# Designing a minibinder for a C-glycoside deglycosidase beta subunit domain

The target is the C-glycoside deglycosidase beta subunit domain-containing protein from a Thermoprotei archaeon.

Target sequence: MAFVPKSLLRKLYVKGSLKNVDLTGDGSIDGFRFVLKNVLATGTLVAPFELSVDGEPVDAKDVELEYEGEKIALTSISPENPLKFRVGREVALTIKKLGGLSPGEHRIDIVAKTREYGVINFDIKDSVE

Starting binder: DEEEIIEVIEFLIFLKERLEAAGGDDKEEVENIRNILAATKATYAEELEEVAEEEGEDLDEFDSYEDIKAFLIIMIILLIKLLKKKKQ

Folding the sequences together gives this model.
Amino acid sequence: MAFVPKSLLRKLYVKGSLKNVDLTGDGSIDGFRFVLKNVLATGTLVAPFELSVDGEPVDAKDVELEYEGEKIALTSISPENPLKFRVGREVALTIKKLGGLSPGEHRIDIVAKTREYGVINFDIKDSVE
Amino acid sequence: DEEEIIEVIEFLIFLKERLEAAGGDDKEEVENIRNILAATKATYAEELEEVAEEEGEDLDEFDSYEDIKAFLIIMIILLIKLLKKKKQ
């Protein structure tokens, strides 16, 4: 099984989409969000994304996906309940984190297990204001 | 960087072989390969301009290729040439 190049996978990231968010609407930043758009090939996600921010693992329980107008708990993804990430579609990842991300550049590492392409991994860098 | 270009070349060769095994009428596979080739072109566009001119290829018209296998082969050739230029 061939390894999908990281240089191509980085094209999935929607530049400028990394932002702190107020998940509860109470005026306090308590998470962050970024967006991936599938500009490569349809992939069927069969396990939760493995995420790290600046080298620190993110607990899958803190992650919610938004795909095709539906909110999906990252932990609900399994071979029996997969996510089919179709070409042309966006998935937004929202991560709970009190205070969000500090201003400046951050690195996010993403690992996904797909049926069609095996395990893929890549990293993105973007800044938060 | 040279390692990333090698990985892309190897992946495109894999896609070519998979396309051949599938018989060429899998519309989803053809569309996926077109998207991957477009992403490859976009990733290396500035670096590929000179190589494409040397090989007689017009990157602006590259996406209009009807034969996806020919498209794959041409991109592989261009990337190999780009890799050779970087090893100087």
């Amino acid at each position: 099984m061939a390894f999908v190049p990281k240089s191509l996978l980085r094209k999935l990231y929607v530049k400028g989409s990394l932002k702190n968010v107020d998940l509860t609407g109470d005026g306090s930043i308590d998470g962050f969000r970024f967006v991936l758009k599938n500009v490569l090939a349809t992939g069927t996600l069969v396990a939760p994304f493995e995420l790290s921010v600046d080298g620190e693992p993110v607990d899958a329980k803190d992650v919610e996906l938004e795909y095709e107008g539906e909110k999906i708990a990252l932990t609900s993804i399994s071979p029996e309940n997969p996510l089919k990430f179709r070409v042309g579609r966006e998935v937004a990842l929202t991560i709970k984190k009190l205070g969000g991300l500090s201003p400046g550049e951050h690195r996010i590492d993403i690992v996904a297990k797909t049926r069609e392409y095996g395990v893929i991994n890549f990293d993105i860098k973007d800044s938060v204001e | 960087d040279e390692e990333e270009i090698i990985e892309v070349i190897e992946f495109l060769i894999f896609l070519k072989e998979r396309l051949e095994a599938a018989g060429g009428d899998d519309k989803e596979e053809v569309e996926n390969i077109r998207n991957i080739l477009a992403a490859t072109k976009a990733t290396y566009a500035e670096e590929l301009e000179e190589v494409a001119e040397e090989e007689g290829e017009d990157l602006d018209e590259f996406d209009s290729y009807e034969d996806i296998k020919a498209f794959l082969i041409i991109m592989i050739i261009l990337l190999i040439k780009l890799l050779k230029k970087k090893k100087q």

Every structure and every effect on binding described here is a computed prediction, not a measurement.

## The two helices and the Leu40 loop

Round 1 changes the binder's second helix. With A39T, the binder is predicted to hold the target more tightly. Ala39 only grazes the target, whereas Thr39 rests against target Lys11 and Leu40 and hydrogen bonds to the backbone of target Val39. Threonine offers both a methyl and a hydroxyl, which probably suits this partly polar spot. This design becomes the parent, the base for further changes.

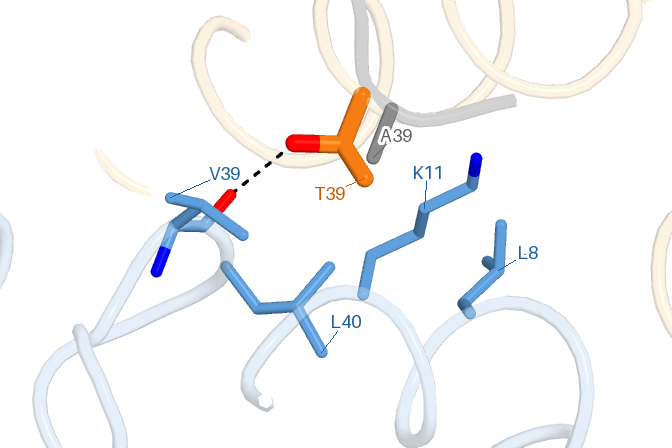
A39T beside target Leu8, Lys11, Val39 and Leu40, with the old side chain gray, the new one orange and the target's residues blue. Dashes in these pictures mark polar contacts in a single prediction; some don't hold up in repeat predictions, and the text doesn't count them.

If the binder takes on F11M, E28R and T39A in round 2, its engagement is expected to be severely impaired. No reliable bound structure emerges. The changes remove the new threonine and the first-helix ring that lies against target Val4 and Pro5, and either loss could matter. The parent stays.

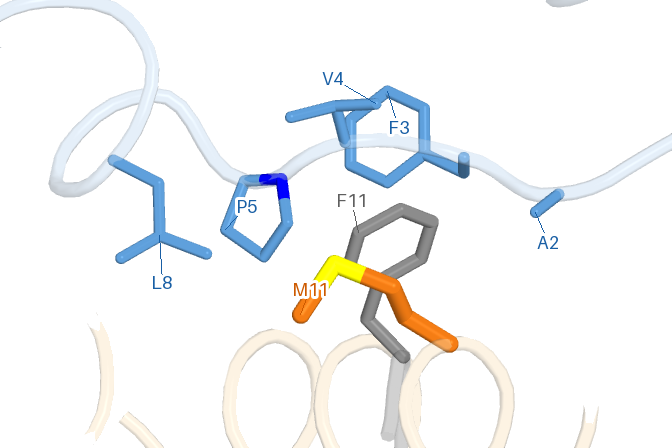
F11M near target Phe3, Val4, Pro5 and Leu8.

In round 3, modelling N35A and I36V suggests better binding. Binder position 35 switches from target Val87 to Leu40, which Val36 touches as the isoleucine did. Elsewhere, binder Phe11 and Arg18 reach target Tyr117, and binder Glu28 forms a salt bridge with target Lys84. Smaller side chains may let the second helix settle closer. Both changes carry forward.

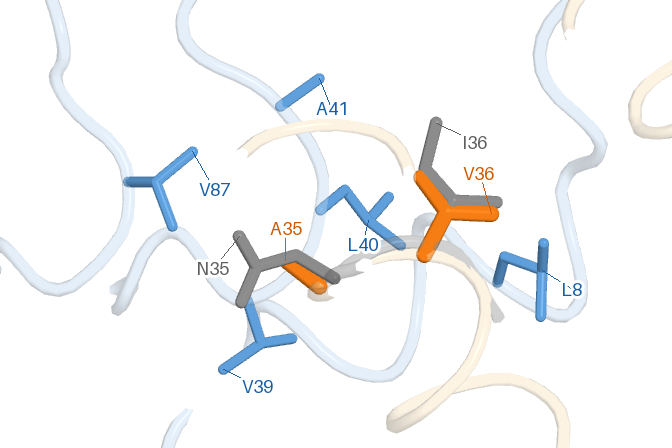
N35A and I36V facing target Val39, Leu40, Ala41 and Val87.

Round 4's E7K and T43V variant is predicted to engage the target about as strongly as the parent. Binder position 7 stays against target Pro5, while Val43 keeps target Lys11 and adds Leu8. Binder Glu4 trades its salt bridge with target Arg10 for hydrogen bonds to target Lys6 and Ser7, perhaps an even exchange. Neither change is kept.

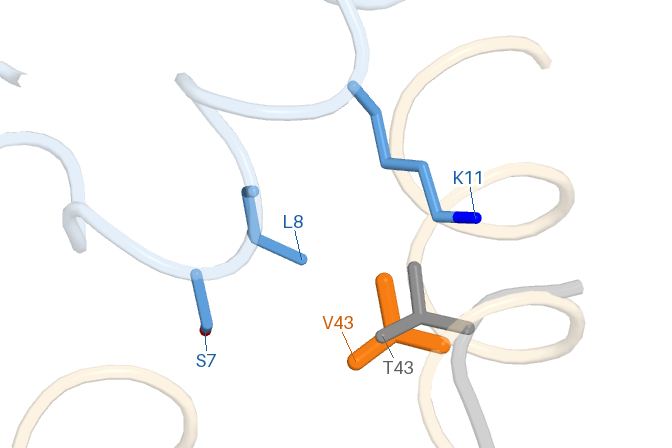
T43V beside target Ser7, Leu8 and Lys11.

Swapped into the parent in round 5, E7K, E10A and V36I impair predicted binding. Binder Glu4 makes the same trade, and Ala10 only brushes target Phe3. The larger Ile36 adds target Ala41, but binder Val8 loses target Leu8 and binder Phe11 loses target Tyr117. Extra bulk on the second helix may unseat the first, though no change is tested alone. The parent stands.

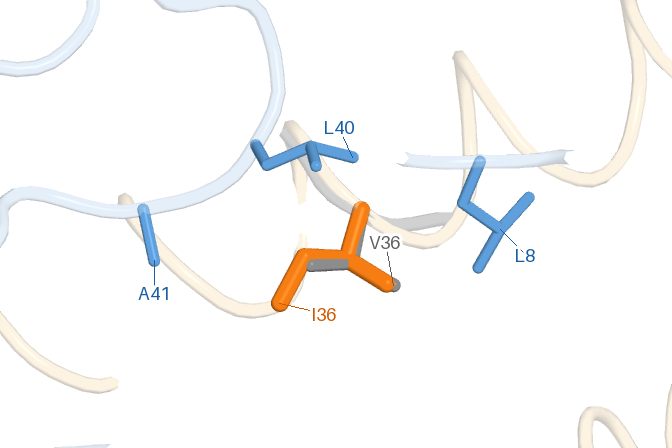
V36I near target Leu8, Leu40 and Ala41.

With E7A, T39V and D67E in round 6, the binder is predicted to bind far less tightly, and it cannot be placed with confidence. Valine has threonine's shape but no hydroxyl to offer the backbone of target Val39. That is a plausible cause, though shortening binder Glu7 beside target Pro5 could also contribute. Binder Asp67, in a loop, has no stable contact to lose. All three changes are dropped.

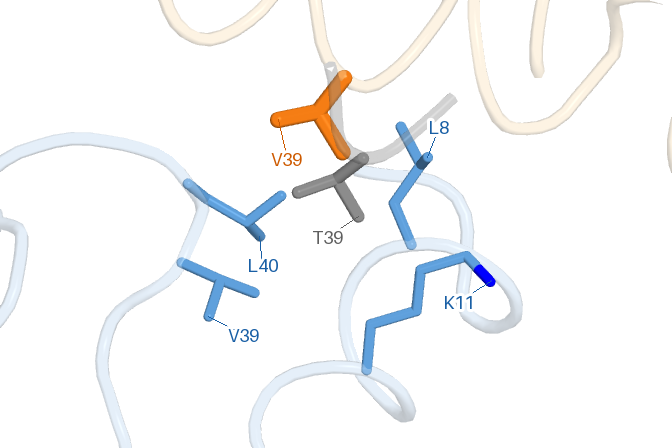
T39V beside target Leu8, Lys11, Val39 and Leu40.

## The rim and the target's Ser7 to Lys11 stretch

If the binder takes on E29M in round 7, its engagement is expected to be preserved. Neither side chain at this second-helix position keeps in touch with the target. Binder Arg18 slips off target Tyr117 at no evident cost, and the parent is retained.

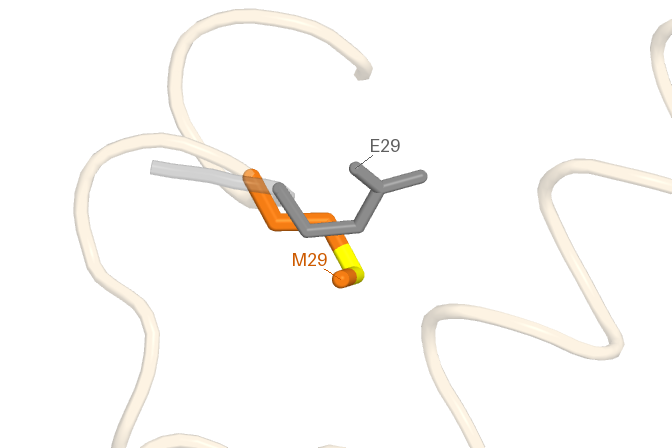
E29M, with no target residue close enough to draw.

Modelling V8L, F14H and A35Q in round 8 suggests much poorer binding. The binder's new leucine keeps target Pro5 but loses target Leu8, and Gln35 leaves target Leu40 for Val87. Binder His14 does gain target Tyr117. Positions 8 and 35 may have little room for larger side chains, and the variant is set aside.

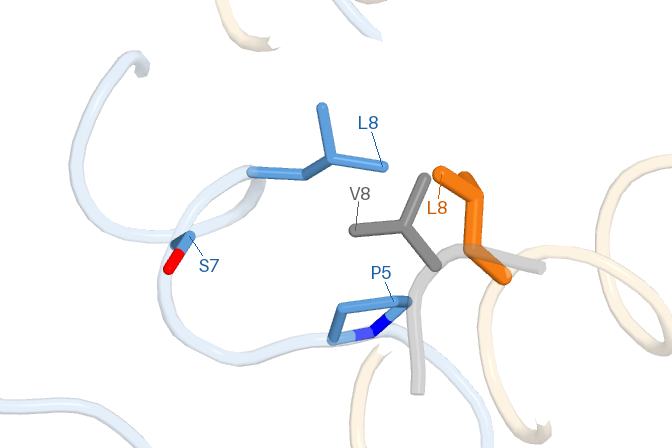
V8L against target Pro5, Ser7 and Leu8.

Round 9's E10A, T43V and E57I variant is computed to engage the target more strongly than the parent. Binder Val43 leans on target Lys11 as the threonine did, while Ala10 and the loop residue Ile57 make no lasting contact. Binder Glu7, Phe11 and Glu31 pick up target Phe3, Leu8 and Val87 respectively, and binder Glu4 loses target Ser7 and Arg10. These contacts do not show which change helps. All three carry forward.

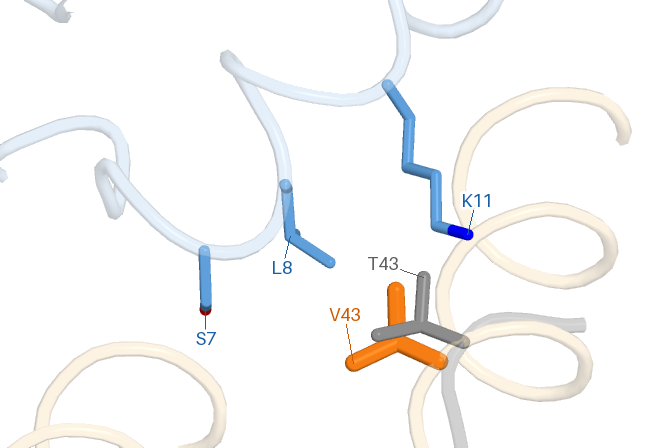
T43V with target Ser7, Leu8 and Lys11.

## The first helix and the Pro5 patch

Swapped into the parent in round 10, F11S sharply impairs predicted binding and leaves no trustworthy model of the complex. Binder Phe11 spans target Val4, Pro5, Leu8 and Tyr117, a largely hydrophobic surface that a small, polar serine presumably cannot cover. Because the change comes alone, the loss belongs to position 11. Phenylalanine stays.

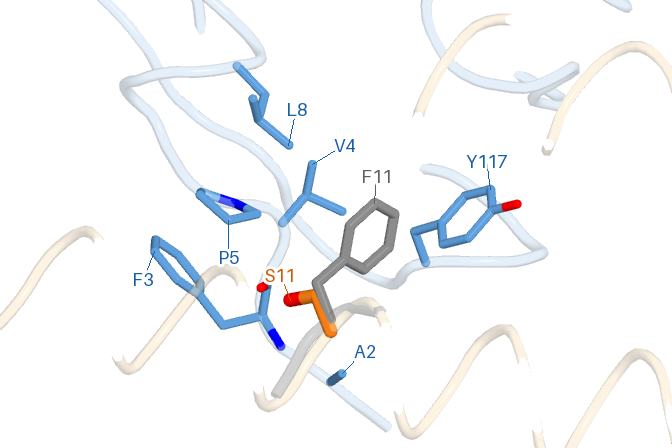
F11S laid onto the parent's pose, near target Val4, Pro5, Leu8 and Tyr117.

With F11G, F14A and N32D in round 11, the binder is predicted to bind far more weakly, again without a dependable placement. Two binder rings that touch target Tyr117 disappear. Binder Asn32, which hydrogen bonds to the backbone of target Thr42, also gives way to a charged side chain with no amide to donate from. Losing Phe11 may be enough by itself, so the other costs are unclear. Nothing is kept.

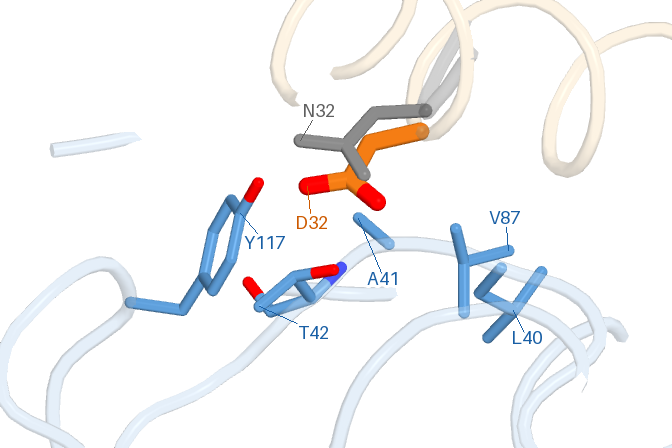
N32D laid onto the parent's pose, near target Leu40, Ala41 and Thr42.

If the binder takes on F11I and L15I in round 12, its engagement is expected to suffer badly. The bound arrangement becomes uncertain. Binder Leu15 only skims target Tyr117, so suspicion falls on position 11, where a branched hydrophobic side chain may be no substitute for a broad, flat ring. The parent stays.

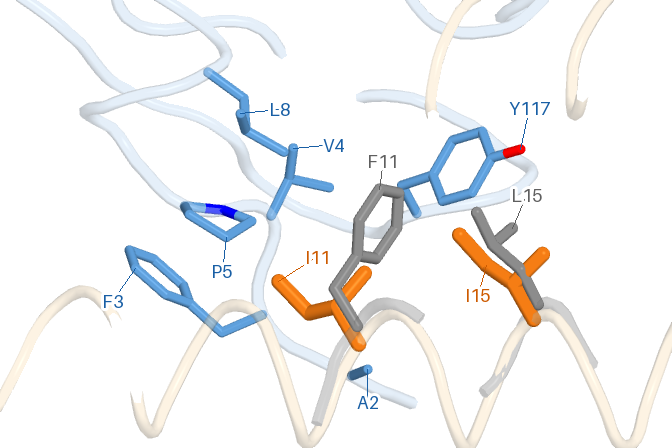
F11I and L15I laid onto the parent's pose, near target Val4, Pro5, Leu8 and Tyr117.

In round 13, modelling I5L and E7K suggests better binding. Binder position 5 has no regular partner before or after, and Lys7 keeps target Pro5 while releasing Phe3. Binder Glu4 gains hydrogen bonds to the backbone of target Lys6 and Ser7 and to the Ser7 side chain. These also accompany E7K in rounds 4 and 5, but this parent has no salt bridge to target Arg10 to give up, which may explain the difference. Both changes join the parent.

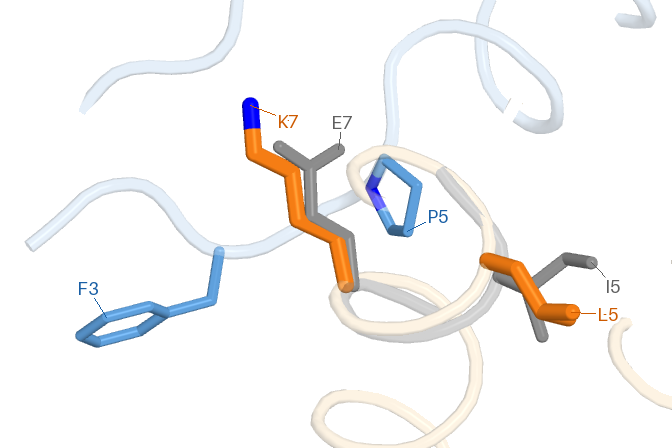
I5L and E7K with target Phe3 and Pro5.

## Around Tyr117, Lys84 and the neighboring loops

Round 14's F14L, R18M and E28M variant is predicted to engage the target less strongly than the parent. Binder Leu14 loses the ring's contact with target Tyr117, and Met18 touches that tyrosine without arginine's hydrogen bond. Uncharged Met28 cannot keep the salt bridge to target Lys84. Any of these losses could contribute, and the changes are discarded.

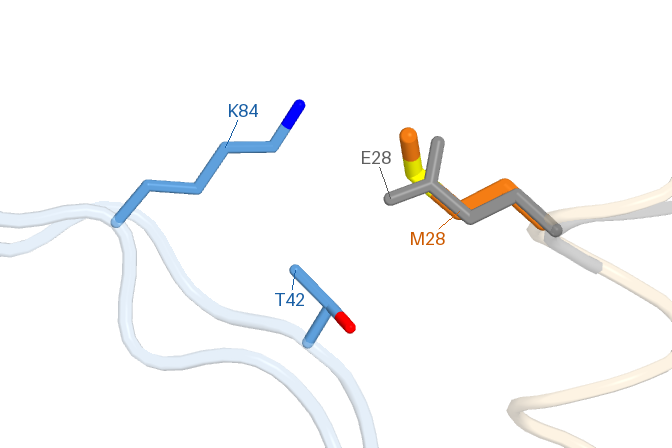
E28M near target Thr42 and Lys84.

Swapped into the parent in round 15, F14E, L15F and T39S weaken modelled binding. Binder Glu14 leaves target Tyr117, while Phe15 settles against that tyrosine and target Ala41. Binder Ser39 keeps the hydrogen bond to target Val39 but loses the packing against Lys11 and Leu40, hinting that threonine's methyl matters too. The parent is unchanged.

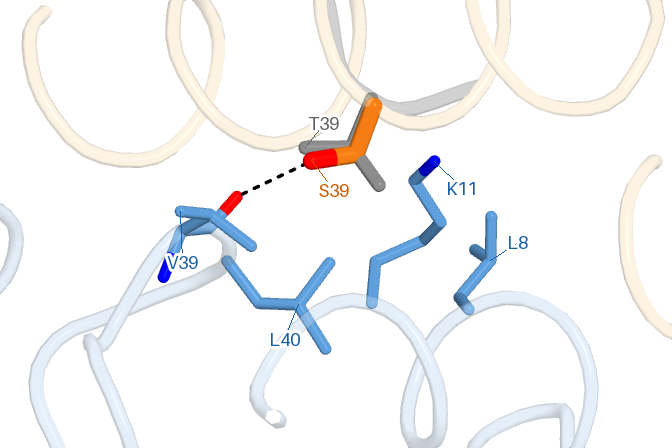
T39S beside target Leu8, Lys11, Val39 and Leu40.

## The target's N-terminal segment

With E4D and F11Q in round 16, the binder is predicted to bind much less tightly, and no convincing complex forms. The shorter Asp4 may struggle to reach target Lys6 and Ser7. Polar glutamine in place of the binder's ring is the likelier problem, given round 10. Neither change is adopted.

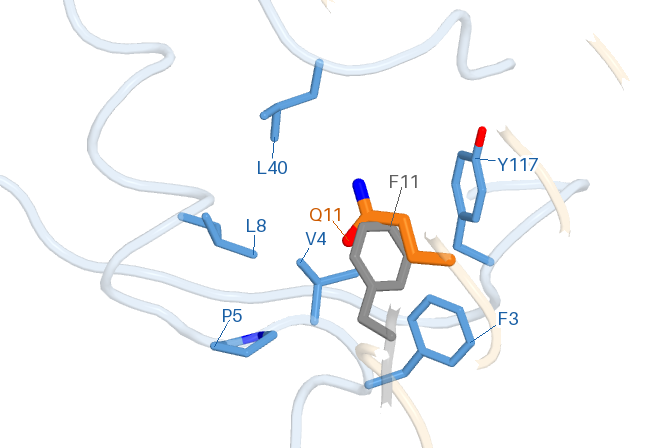
F11Q among target Val4, Pro5, Leu8 and Tyr117.

If the binder takes on V8R, E28L and N32L in round 17, its engagement is expected to fall steeply. Its position on the target is unresolved. Binder Arg8 brings bulk and charge where valine meets target Pro5 and Leu8. The leucines can form neither the salt bridge to target Lys84 nor the hydrogen bond to target Thr42. The parent remains.

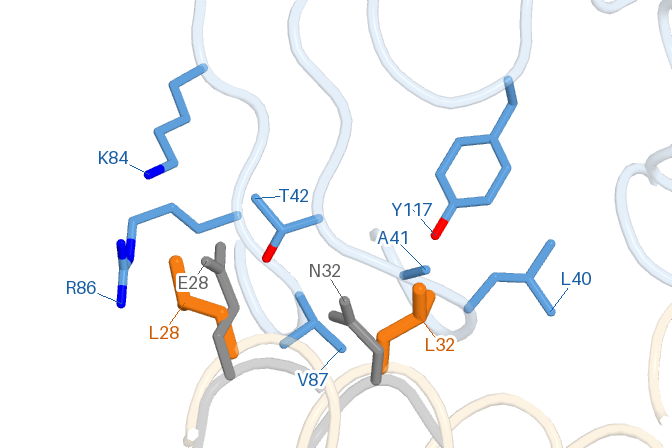
E28L and N32L laid onto the parent's pose, near target Ala41, Thr42 and Lys84.

Modelling E4D, K7E and L15K in round 18 suggests far poorer binding. Binder Asp4 still bonds to the side chain of target Ser7 but loses the backbone bonds, while Glu7 regains target Phe3. Binder Lys15 hydrogen bonds to target Tyr117, and binder Arg18 lets go of it. New second-helix contacts with target Val39 and Thr42 apparently do not compensate, and the changes are dropped.

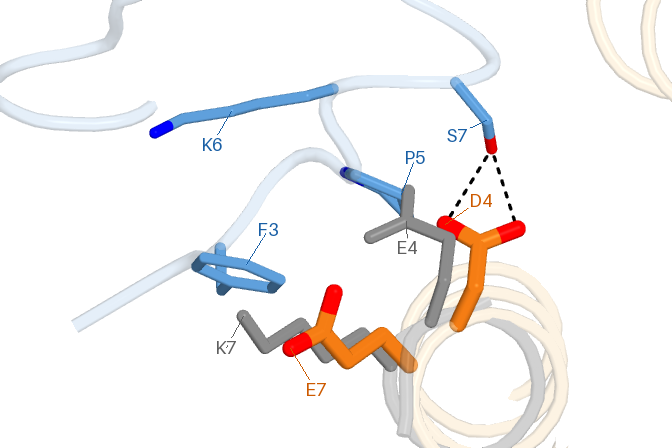
E4D and K7E beside target Phe3, Pro5, Lys6 and Ser7.

## The whole interface

The best design is the one from round 13, carrying I5L, E7K, E10A, N35A, I36V, A39T, T43V and E57I. It is predicted to bind far better than the starting binder, with a confidently modelled interface.

Final binder: DEEELIKVIAFLIFLKERLEAAGGDDKEEVENIRAVLATTKAVYAEELEEVAEEEGIDLDEFDSYEDIKAFLIIMIILLIKLLKKKKQ

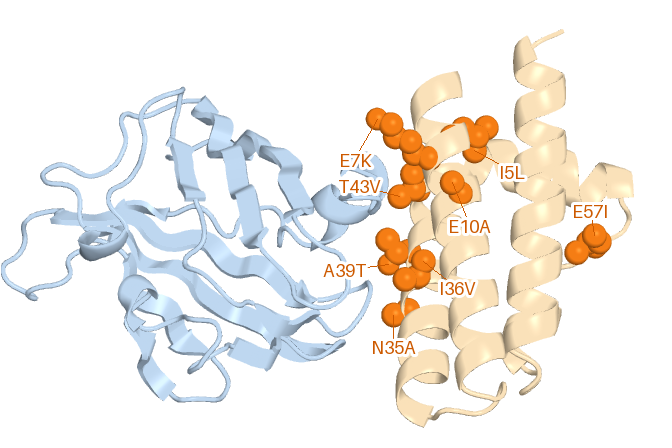
The final complex, with the target pale blue, the binder pale orange and side chains that differ from the start as orange spheres.

The predictions favor two anchors on the binder. Phe11 lays an aromatic ring across target Val4, Pro5, Leu8 and Tyr117, and Thr39 combines packing with a hydrogen bond to the target's Val39 backbone. Every variant replacing either fares worse. Around them, the favored binder residues are compact and nonpolar: Val8, Ala35, Val36 and Val43, facing target Leu8 or Leu40.

At the edges, where the evidence comes from grouped changes, the predictions favor matched partners. Binder Glu4 bonds to target Lys6 and Ser7, with binder Lys7 nearby on target Pro5. Binder Phe14 and Arg18 meet target Tyr117, binder Glu28 pairs with target Lys84, and binder Asn32 bonds to the target's Thr42 backbone. The models argue against removing the ring at position 11, enlarging positions 8, 35 or 36, and trading those polar links for purely hydrophobic side chains.